# Antibody Fv variants against ribosome-binding factor A

The target was ribosome-binding factor A from a Clostridiales bacterium.

Target sequence: MSERILRVNSEIQKAISYIIANEIKNPLIKGLITVTKVDTTADLDQCKVYLSIFEEDTKDEVFNQIKHSAGFIRRELARAVDLRKVPFLTFYLDESFAYGSKIDETINKINEDRNN

Starting Fv, numbered sequentially along each chain: VH: QVQLVQSGAEVKKPGASVKVSCKASGYTSALYILSWVRQAPGQGIEWMGWIIPFFGEINYAQKVQGRVTMTTDRSTSTAYMDLRSLRSDDTAVYYCARDKVIIGPSPGRGSDMGVWGQGTTVTVSS VL: DVVMTQSPLSLPVTLGQPASISCRSSQSLLDDFGYTRLNWFQQRPGQSPRRLIYKVSNRSSGVPDRFSGSGSGTDFTLKISRVEAEDVGFYYCMQGVQAPATFGGGTKVEIK

Predicted structure:
Amino acid sequence: MSERILRVNSEIQKAISYIIANEIKNPLIKGLITVTKVDTTADLDQCKVYLSIFEEDTKDEVFNQIKHSAGFIRRELARAVDLRKVPFLTFYLDESFAYGSKIDETINKINEDRNN
Amino acid sequence: QVQLVQSGAEVKKPGASVKVSCKASGYTSALYILSWVRQAPGQGIEWMGWIIPFFGEINYAQKVQGRVTMTTDRSTSTAYMDLRSLRSDDTAVYYCARDKVIIGPSPGRGSDMGVWGQGTTVTVSS
Amino acid sequence: DVVMTQSPLSLPVTLGQPASISCRSSQSLLDDFGYTRLNWFQQRPGQSPRRLIYKVSNRSSGVPDRFSGSGSGTDFTLKISRVEAEDVGFYYCMQGVQAPATFGGGTKVEIK
């Protein structure tokens, strides 16, 4: 993977994370949602976006709502970045963090600090 | 549509500082590049630097490095350029200019400067 | 730094006639993703600069189609097909590829 595409992935990941957390106004998209990585093709045509959704009870509904928002997310990305081609976004659940004790411990500590 | 409105004209003595503001209104993204340039009377346009607040990146022109600080205030959508130790050759109209962030280039990325403020005249005289 | 050289420095024109401004860069303005980032700005008397053209040939919103840009490599041209009174002022090319952003020295367009 080229240094150029690695930088594109890093910067797009930050932008998409912000859009999901702050600019989508769908109340069904709630809870802790993390963009764990993105994988953009060298021709900038496609971008795979991997999501970790903490709340197991609502995970599938939240994921489906984010997928239905792909067009909005892509439009907001296109408004903020100057990239030769704004890739089409495809979303996946990132199950690699589902080895639950490590992620659960970190999230519980963060939530505990926020409640205080 | 983004609009940029800058602070009013300033008259300063040599050795003083000036802080020019640039407020964005209309639809704005948290991810943007904001450039500062200046134009001395009867002369061309000189780049002073840029800031990308979202990435925490700043790049100052070498000619003014050490004398300039560029900051932003997210709550007011306002950017600031503070130029210290003013000299008579700092007399110029100062402009802010905003654009989308160019994704993926090496360090030292550029900008196409799509939207400009109205300018702020700074006069440095004894 | 990328040096931008404009010619002519002064361009007196007759209303309704074409005008052409040249800009040359000291190196290619092609960025890592295939854009050539040559920009043209208009500065009317007493006003701030306004971008006319970006990426060599794309007109900014609200710019009349009598303005056109062309060029490749290191040689670029701004054309005004029929000069109007409101076109008086200074014109600057600028490279947007890398910091520091660098401008041409400007071309003063005035009516004879």
């Amino acid at each position: 993977m080229s240094e150029r595409i690695l930088r594109v992935n890093s910067e797009i990941q930050k932008a998409i994370s912000y859009i999901i957390a702050n600019e989508i106004k769908n109340p069904l998209i709630k809870g802790l949602i993390t963009v764990t990585k993105v994988d953009t093709t060298a021709d900038l045509d496609q971008c795979k976006v991997y999501l970790s959704i903490f709340e197991e009870d609502t995970k599938d509904e939240v994921f489906n709502q984010i997928k239905h928002s792909a067009g909005f997310i892509r439009r907001e990305l296109a408004r903020a970045v100057d990239l030769r081609k704004v890739p089409f976004l495809t979303f996946y659940l990132d199950e690699s963090f589902a080895y639950g004790s490590k992620i659960d411990e970190t999230i519980n500590k963060i939530n505990e600090d926020r409640n205080n | 549509q983004v609009q940029l409105v800058q602070s009013g004209a300033e008259v300063k003595k040599p050795g003083a500082s000036v802080k020019v503001s640039c407020k964005a209104s209309g639809y704005t993204s948290a991810l943007y590049i904001l450039s500062w340039v200046r134009q001395a009377p009867g002369q061309g346009i000189e780049w002073m630097g840029w800031i990308i607040p979202f990435f925490g990146e700043i790049n100052y022109a070498q000619k003014v490095q050490g004398r300039v600080t560029m900051t932003t205030d997210r709550s007011t959508s306002t950017a600031y350029m503070d130029l210290r130790s003013l000299r008579s050759d700092d007399t110029a109209v100062y402009y802010c200019a905003r654009d989308k962030v160019i994704i993926g280039p090496s360090p030292g990325r550029g900008s196409d400067m799509g939207v400009w403020g109205q300018g702020t005249t700074v006069t440095v005289s004894s | 730094d990328v040096v931008m050289t404009q010619s002519p420095l002064s361009l007196p024109v007759t209303l309704g006639q074409p005008a052409s401004i040249s800009c040359r860069s000291s190196q290619s303005l092609l960025d890592d993703f295939g854009y050539t980032r040559l920009n043209w700005f208009q500065q009317r008397p007493g006003q701030s600069p306004r971008r006319l053209i970006y990426k060599v040939s794309n007109r900014s919103s609200g710019v009349p189609d009598r303005f056109s840009g062309s060029g490749s490599g290191t040689d670029f041209t701004l054309k005004i097909s029929r000069v109007e009174a409101e076109d008086v002022g200074f014109y600057y090319c600028m490279q947007g590829v890398q910091a520091p952003a660098t401008f041409g020295g400007g071309t003063k367009v005035e009516i004879k």

Every structure and effect reported here was predicted by computation, and none was measured.

## Heavy-chain contacts near target Glu11 and Asp82

Round 1 applied heavy-chain F54S/F55P/V101K to the starting design, the first template. Phe54 had rested against target Lys14, Ala15 and Tyr18, Phe55 against Glu11 and Lys14, and Val101 had formed backbone-to-backbone hydrogen bonds with target Ala80 and Asp82. For this variant, the predicted strength of binding shrank sharply, and the template was kept. No reliable bound arrangement emerged. Removing two aromatic rings from the target's helical surface was a plausible cause, although the new lysine could also have contributed.

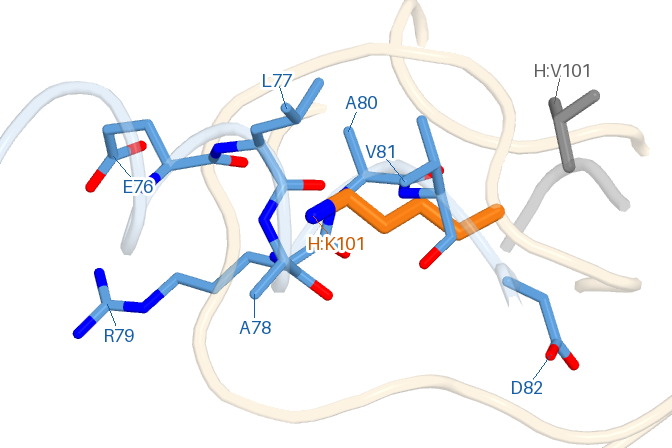
Heavy-chain V101K overlaid on the earlier pose near target Glu76 to Asp82, with the old side chain gray, the new one orange and target residues blue. Each close-up shows one of several predicted models, with close polar atoms joined by dashes; some don't hold up in repeat predictions, and the text doesn't count them.

Round 2 tested heavy-chain E57D/V101R/D112M. Glu57 had lain near the like-charged target Glu11, Asp112 near target Asp82, and Val101 had paired with the target backbone. The computed verdict was that binding worsened greatly, so the template stood. The variant could not be placed on the target with confidence. Any relief of repulsion at Asp82 was apparently outweighed, perhaps because a long, charged residue at position 101 disturbed the backbone pairing, but the three effects could not be separated.

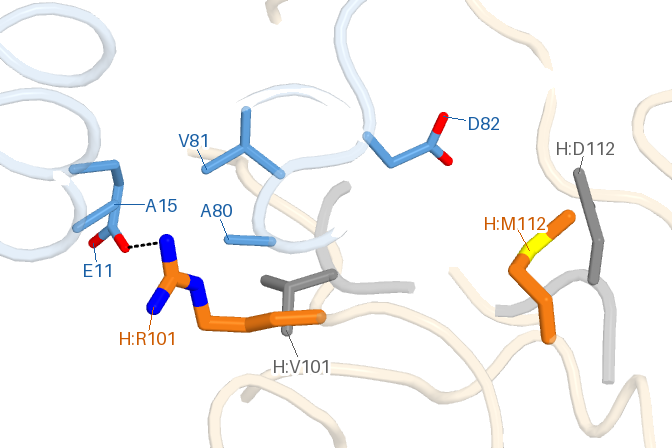
Heavy-chain V101R/D112M with target Glu11, Ala15, Ala80, Val81 and Asp82.

Round 3 made the single replacement heavy-chain R109S. Arg109 had formed a salt bridge with target Glu11 while sitting close to the positive Arg7. Set against the template, the variant was far inferior in predicted binding and was discarded. Its position on the target was uncertain. Serine is short and uncharged, so the result suggested that the salt bridge was worth more than the repulsion from Arg7 cost.

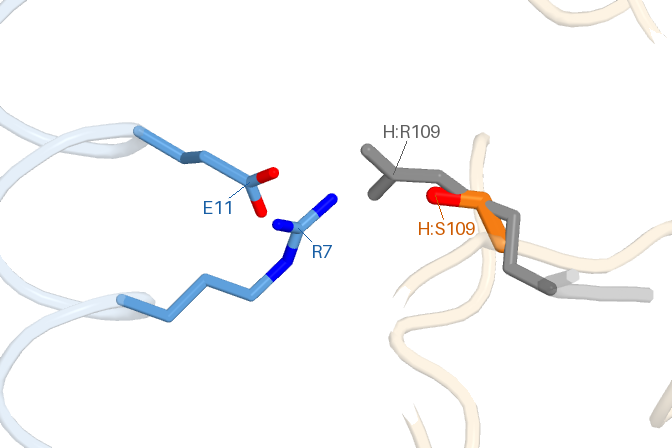
Heavy-chain R109S superimposed on the earlier pose, with target Arg7 and Glu11.

## The heavy-chain loops around target Ala15 and Ala80

Round 4 introduced heavy-chain L31I in CDR-H1, where leucine had touched target Ala15 and Ala80. The predicted strength of binding grew, and the variant became the template. Ile31 touched the same alanines, while heavy-chain Tyr27 gained a hydrogen bond to target Arg79 and light-chain Asp32 came to rest against target Arg4. Isoleucine branches closer to the backbone than leucine, and this shape may have seated the Fv better over the two small side chains.

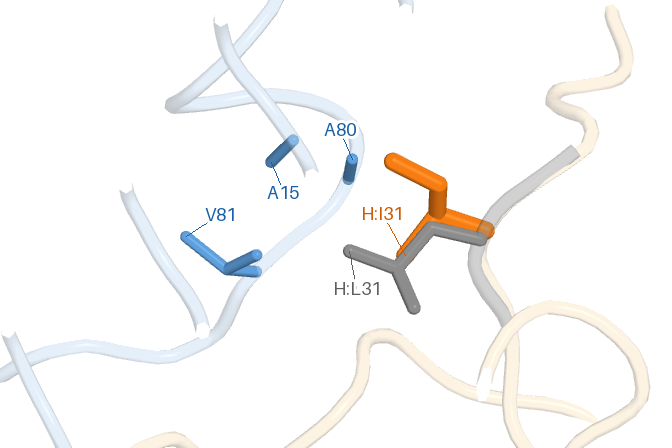
Heavy-chain L31I with target Ala15, Ala80 and Val81.

Round 5 examined heavy-chain K100V in CDR-H3. Lys100 had hydrogen-bonded to the backbone of target Ala78 and lain along Arg79, Ala80, Val81 and Asp82. Modelled binding worsened markedly, and the replacement was dropped. No dependable complex was obtained. Valine has neither the reach of lysine nor its hydrogen-bonding amine, and both probably mattered where the target helix gives way to a loop.

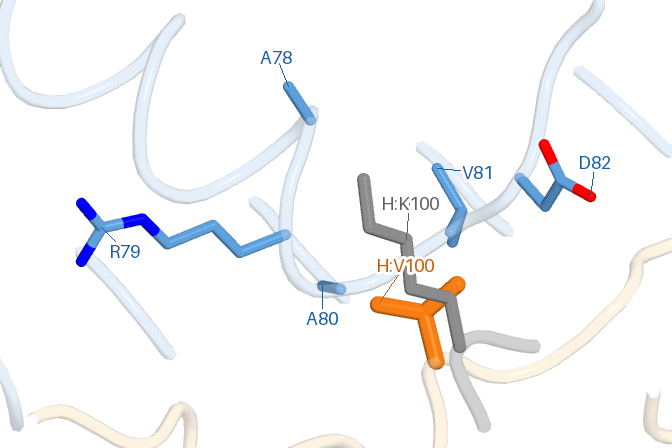
Heavy-chain K100V with target Ala78 to Asp82.

Round 6 combined heavy-chain F55D/K100L/P107W. Phe55 had covered target Glu11 and Lys14, Lys100 had spanned Ala78 to Asp82, and Pro107 had made no consistent contact. Predicted binding proved far inferior to that of the template, which was retained. The binding mode was unresolved. Leucine, like valine, lacks the lysine amine, and Asp55 may have brought an unwelcome negative charge toward Glu11, but no replacement could be blamed individually.

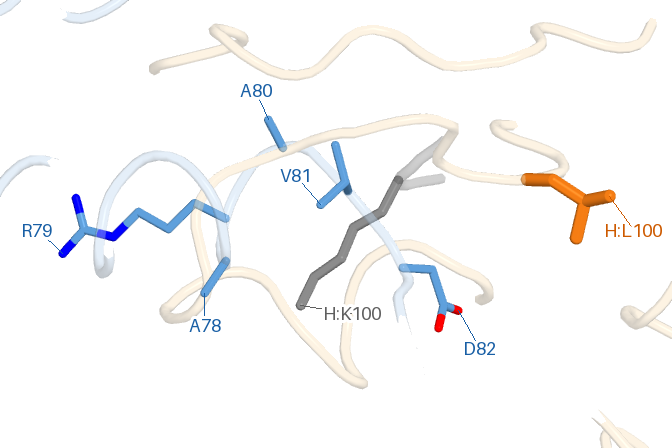
Heavy-chain K100L overlaid on the earlier pose beside target Ala78 to Asp82.

Round 7 joined heavy-chain F54W/I103L to light-chain K55R. Phe54 had contacted target Lys14, Ala15 and Tyr18. Ile103 had nestled among target Val8, Glu11, Val81 and Leu83, with a backbone hydrogen bond to Asp82, and light-chain Lys55 had formed a salt bridge with that same aspartate. The expected strength of binding fell steeply, and none of the replacements was carried forward. With no trustworthy pose, contacts could not explain the loss. Each replacement preserved its chemical class, which suggested that size or shape mattered at one or more of these sites.

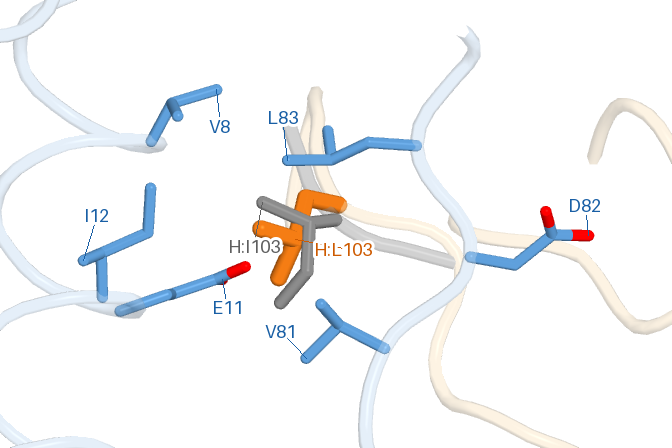
Heavy-chain I103L with target Val8, Glu11, Ile12 and Val81 to Leu83.

## CDR-H2 and the CDR-L1 contact with target Arg84

Round 8 paired heavy-chain F54W with light-chain Y35F. Phe54 had lain across target Lys14, Ala15 and Tyr18, while Tyr35 had leaned on target Arg84 and hydrogen-bonded to its backbone. The predicted verdict was much worsened binding, leaving the template unchanged. Trp54 touched only Tyr18, which heavy-chain Ile31 now also reached. Phe35 lost the hydrogen bond but contacted target Leu83 and Arg84. The larger indole may have fitted poorly over Lys14 and Ala15, although its effect was not isolated from the loss of the hydroxyl.

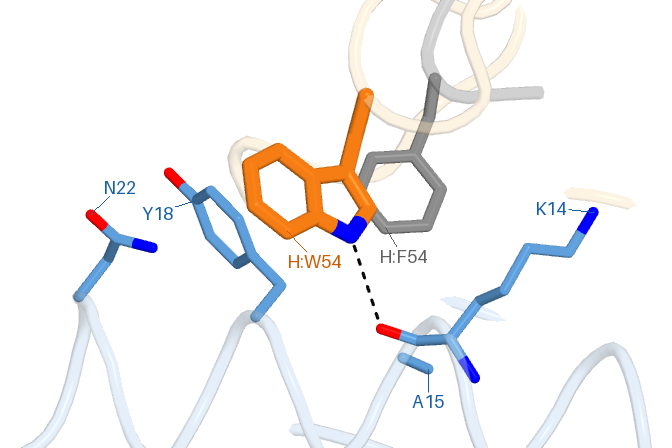
Heavy-chain F54W with target Lys14, Ala15, Tyr18 and Asn22.

Round 9 paired heavy-chain I58L with light-chain Y35I. Ile58 had had no persistent target contact, and Tyr35 had held target Arg84 through packing and a hydrogen bond. Compared with the template, the variant was superior in computed binding and took its place. Leu58 remained clear of the target, and Ile35 kept the Arg84 contact without the hydrogen bond. The contacts offered no clear reason for the gain, which belonged to the pair. The tyrosine hydroxyl nevertheless appeared dispensable, making Trp54 the likelier culprit in round 8.

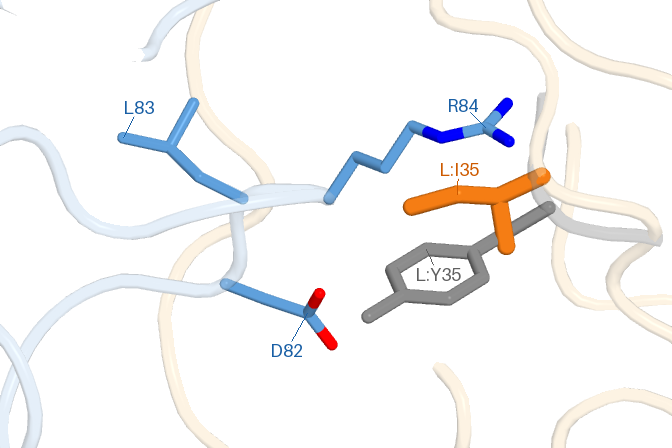
Light-chain Y35I with target Asp82, Leu83 and Arg84.

## CDR-H3 and CDR-H1 along the target helices and loop

Round 10 tested heavy-chain K100P, again replacing the lysine that bonded to target Ala78 and ran along Arg79 to Asp82. The modelled strength of binding shrank greatly, and the template was kept. The Fv shifted on the target, Pro100 made no lasting contact, and light-chain Asp32 lost its backbone hydrogen bond to target Arg4. Like valine and leucine, proline could not supply a long side chain with a polar tip, and its ring may also have distorted CDR-H3.

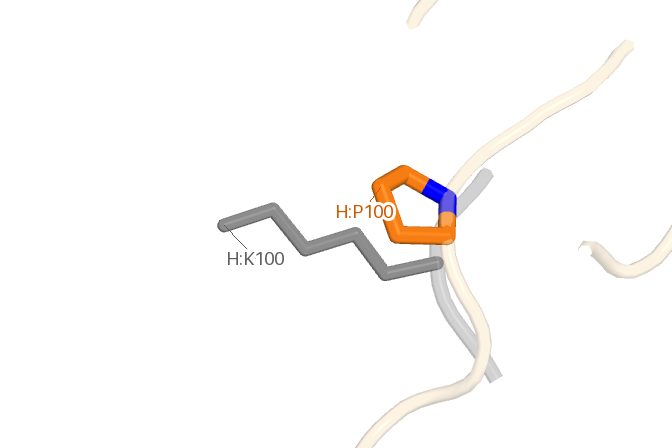
Heavy-chain K100P with the earlier binder superimposed on the new pose, and no target residue near enough to be drawn.

Round 11 introduced heavy-chain I31F/S106L. Ile31 had sat on target Ala15 and Ala80, and Ser106 had only grazed target Arg7. Binding was predicted to worsen substantially, and the pair was set aside. Phe31 kept both alanine contacts and added target Lys14 and Tyr18, whereas Leu106 had no stable contact and light-chain Asp32 no longer rested against target Arg4. Wider contact thus did not ensure a better prediction. The ring may have crowded a surface already occupied by heavy-chain Phe54, though Leu106 could also have been responsible.

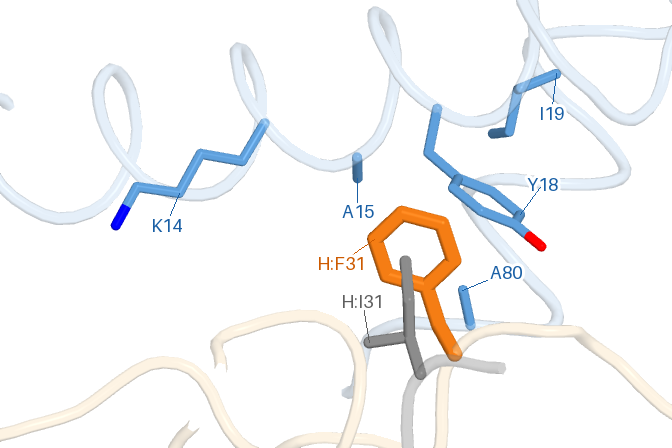
Heavy-chain I31F with target Lys14, Ala15, Tyr18, Ile19 and Ala80.

Round 12 made heavy-chain I103K alone. Ile103 had filled the space among target Val8, Glu11, Val81 and Leu83 and paired with the Asp82 backbone. Against the template, predicted binding was far inferior, so isoleucine stayed. No convincing bound structure was found. Despite the acidic residues nearby, this pocket is largely nonpolar, and burying a charge in it was probably costly.

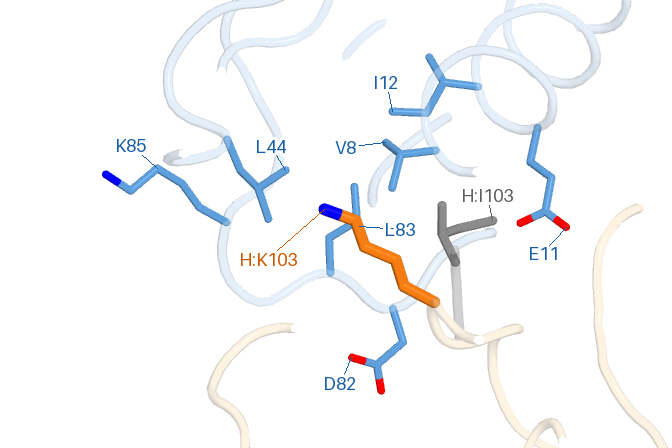
Heavy-chain I103K overlaid on the earlier pose among target Val8, Glu11, Ile12, Leu44, Asp82, Leu83 and Lys85.

## The region around target Arg4

Round 13 examined light-chain D32T. Asp32 had lain against target Arg4 and made a backbone hydrogen bond with it. The predicted strength of binding persisted at about the same level, and the template was not changed. Thr32 kept the hydrogen bond but not the packing, suggesting that the aspartate side chain and its charge contributed little.

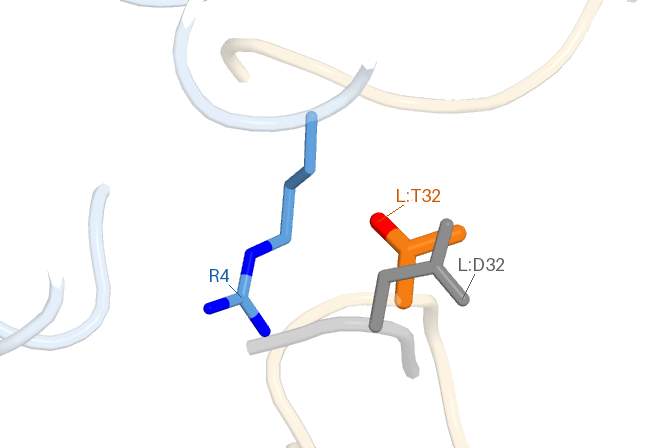
Light-chain D32T with target Arg4.

Round 14 combined heavy-chain I103L/P105F with light-chain D32G. Ile103 had occupied the pocket lined by target Val8, Glu11, Val81 and Leu83, Pro105 had just brushed target Arg7, and Asp32 had engaged Arg4. The computed verdict was improved binding, and all three replacements were adopted. Leu103 lost Val8 but kept its other contacts, including the backbone bond to target Asp82. Phe105 settled against Arg4, which Gly32 scarcely reached, and light-chain Phe33 gained contact with target Ile5. An aromatic ring suits an arginine neighbour, and glycine may have made room for it, but no single replacement could be credited. Leu103 was tolerated here, which pointed toward the other replacements in round 7.

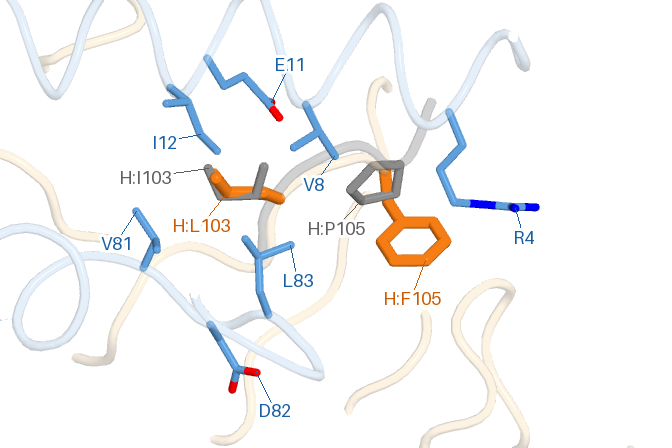
Heavy-chain I103L/P105F with target Arg4, Val8, Glu11, Ile12 and Val81 to Leu83.

## The resulting interface

The best design overall came from round 14 and carried heavy-chain L31I/I58L/I103L/P105F and light-chain D32G/Y35I. Its interface was modelled with confidence, and its predicted binding was far better than that of the starting Fv.

Final sequences: VH: QVQLVQSGAEVKKPGASVKVSCKASGYTSAIYILSWVRQAPGQGIEWMGWIIPFFGELNYAQKVQGRVTMTTDRSTSTAYMDLRSLRSDDTAVYYCARDKVILGFSPGRGSDMGVWGQGTTVTVSS VL: DVVMTQSPLSLPVTLGQPASISCRSSQSLLDGFGITRLNWFQQRPGQSPRRLIYKVSNRSSGVPDRFSGSGSGTDFTLKISRVEAEDVGFYYCMQGVQAPATFGGGTKVEIK

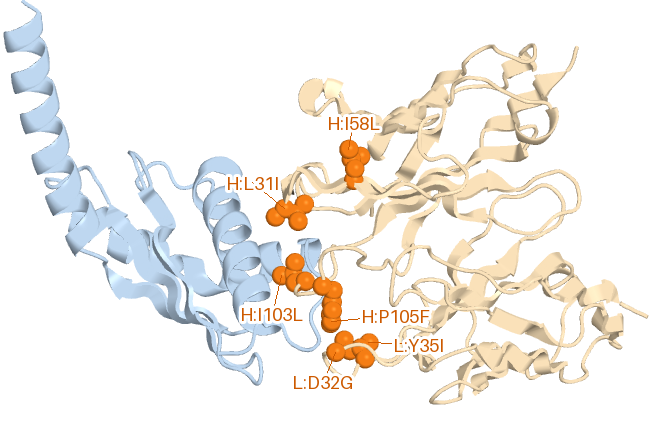
The whole final complex, with the target pale blue, the binder pale orange and side chains differing from the start as orange spheres.

The predictions favored a CDR-H3 whose backbone paired with target Ala80 and Asp82, supported by three heavy-chain side chains: lysine at 100 reaching the Ala78 backbone, isoleucine or leucine at 103 beside Val81 and Leu83, and arginine at 109 bridging to Glu11. Light-chain Arg37 and Lys55 supplied salt bridges to target Asp82, though neither was tested alone.

Around this core, the predictions favored nonpolar side chains of suitable size. Heavy-chain Ile31 covered target Ala15 and Ala80, and heavy-chain Phe54 and Phe55 covered the helix from Glu11 to Tyr18. Heavy-chain Phe105 and light-chain Phe33 met target Arg4, and light-chain Ile35 met Arg84, while light-chain position 32 needed no charge.

The clearest changes to avoid were nonpolar residues at heavy-chain 100, lysine at 103 and loss of the arginine at 109. Long positive residues at heavy-chain 101, phenylalanine at 31, tryptophan at 54 and loss of the rings at 54 or 55 were also disfavored, but only in combination with other replacements.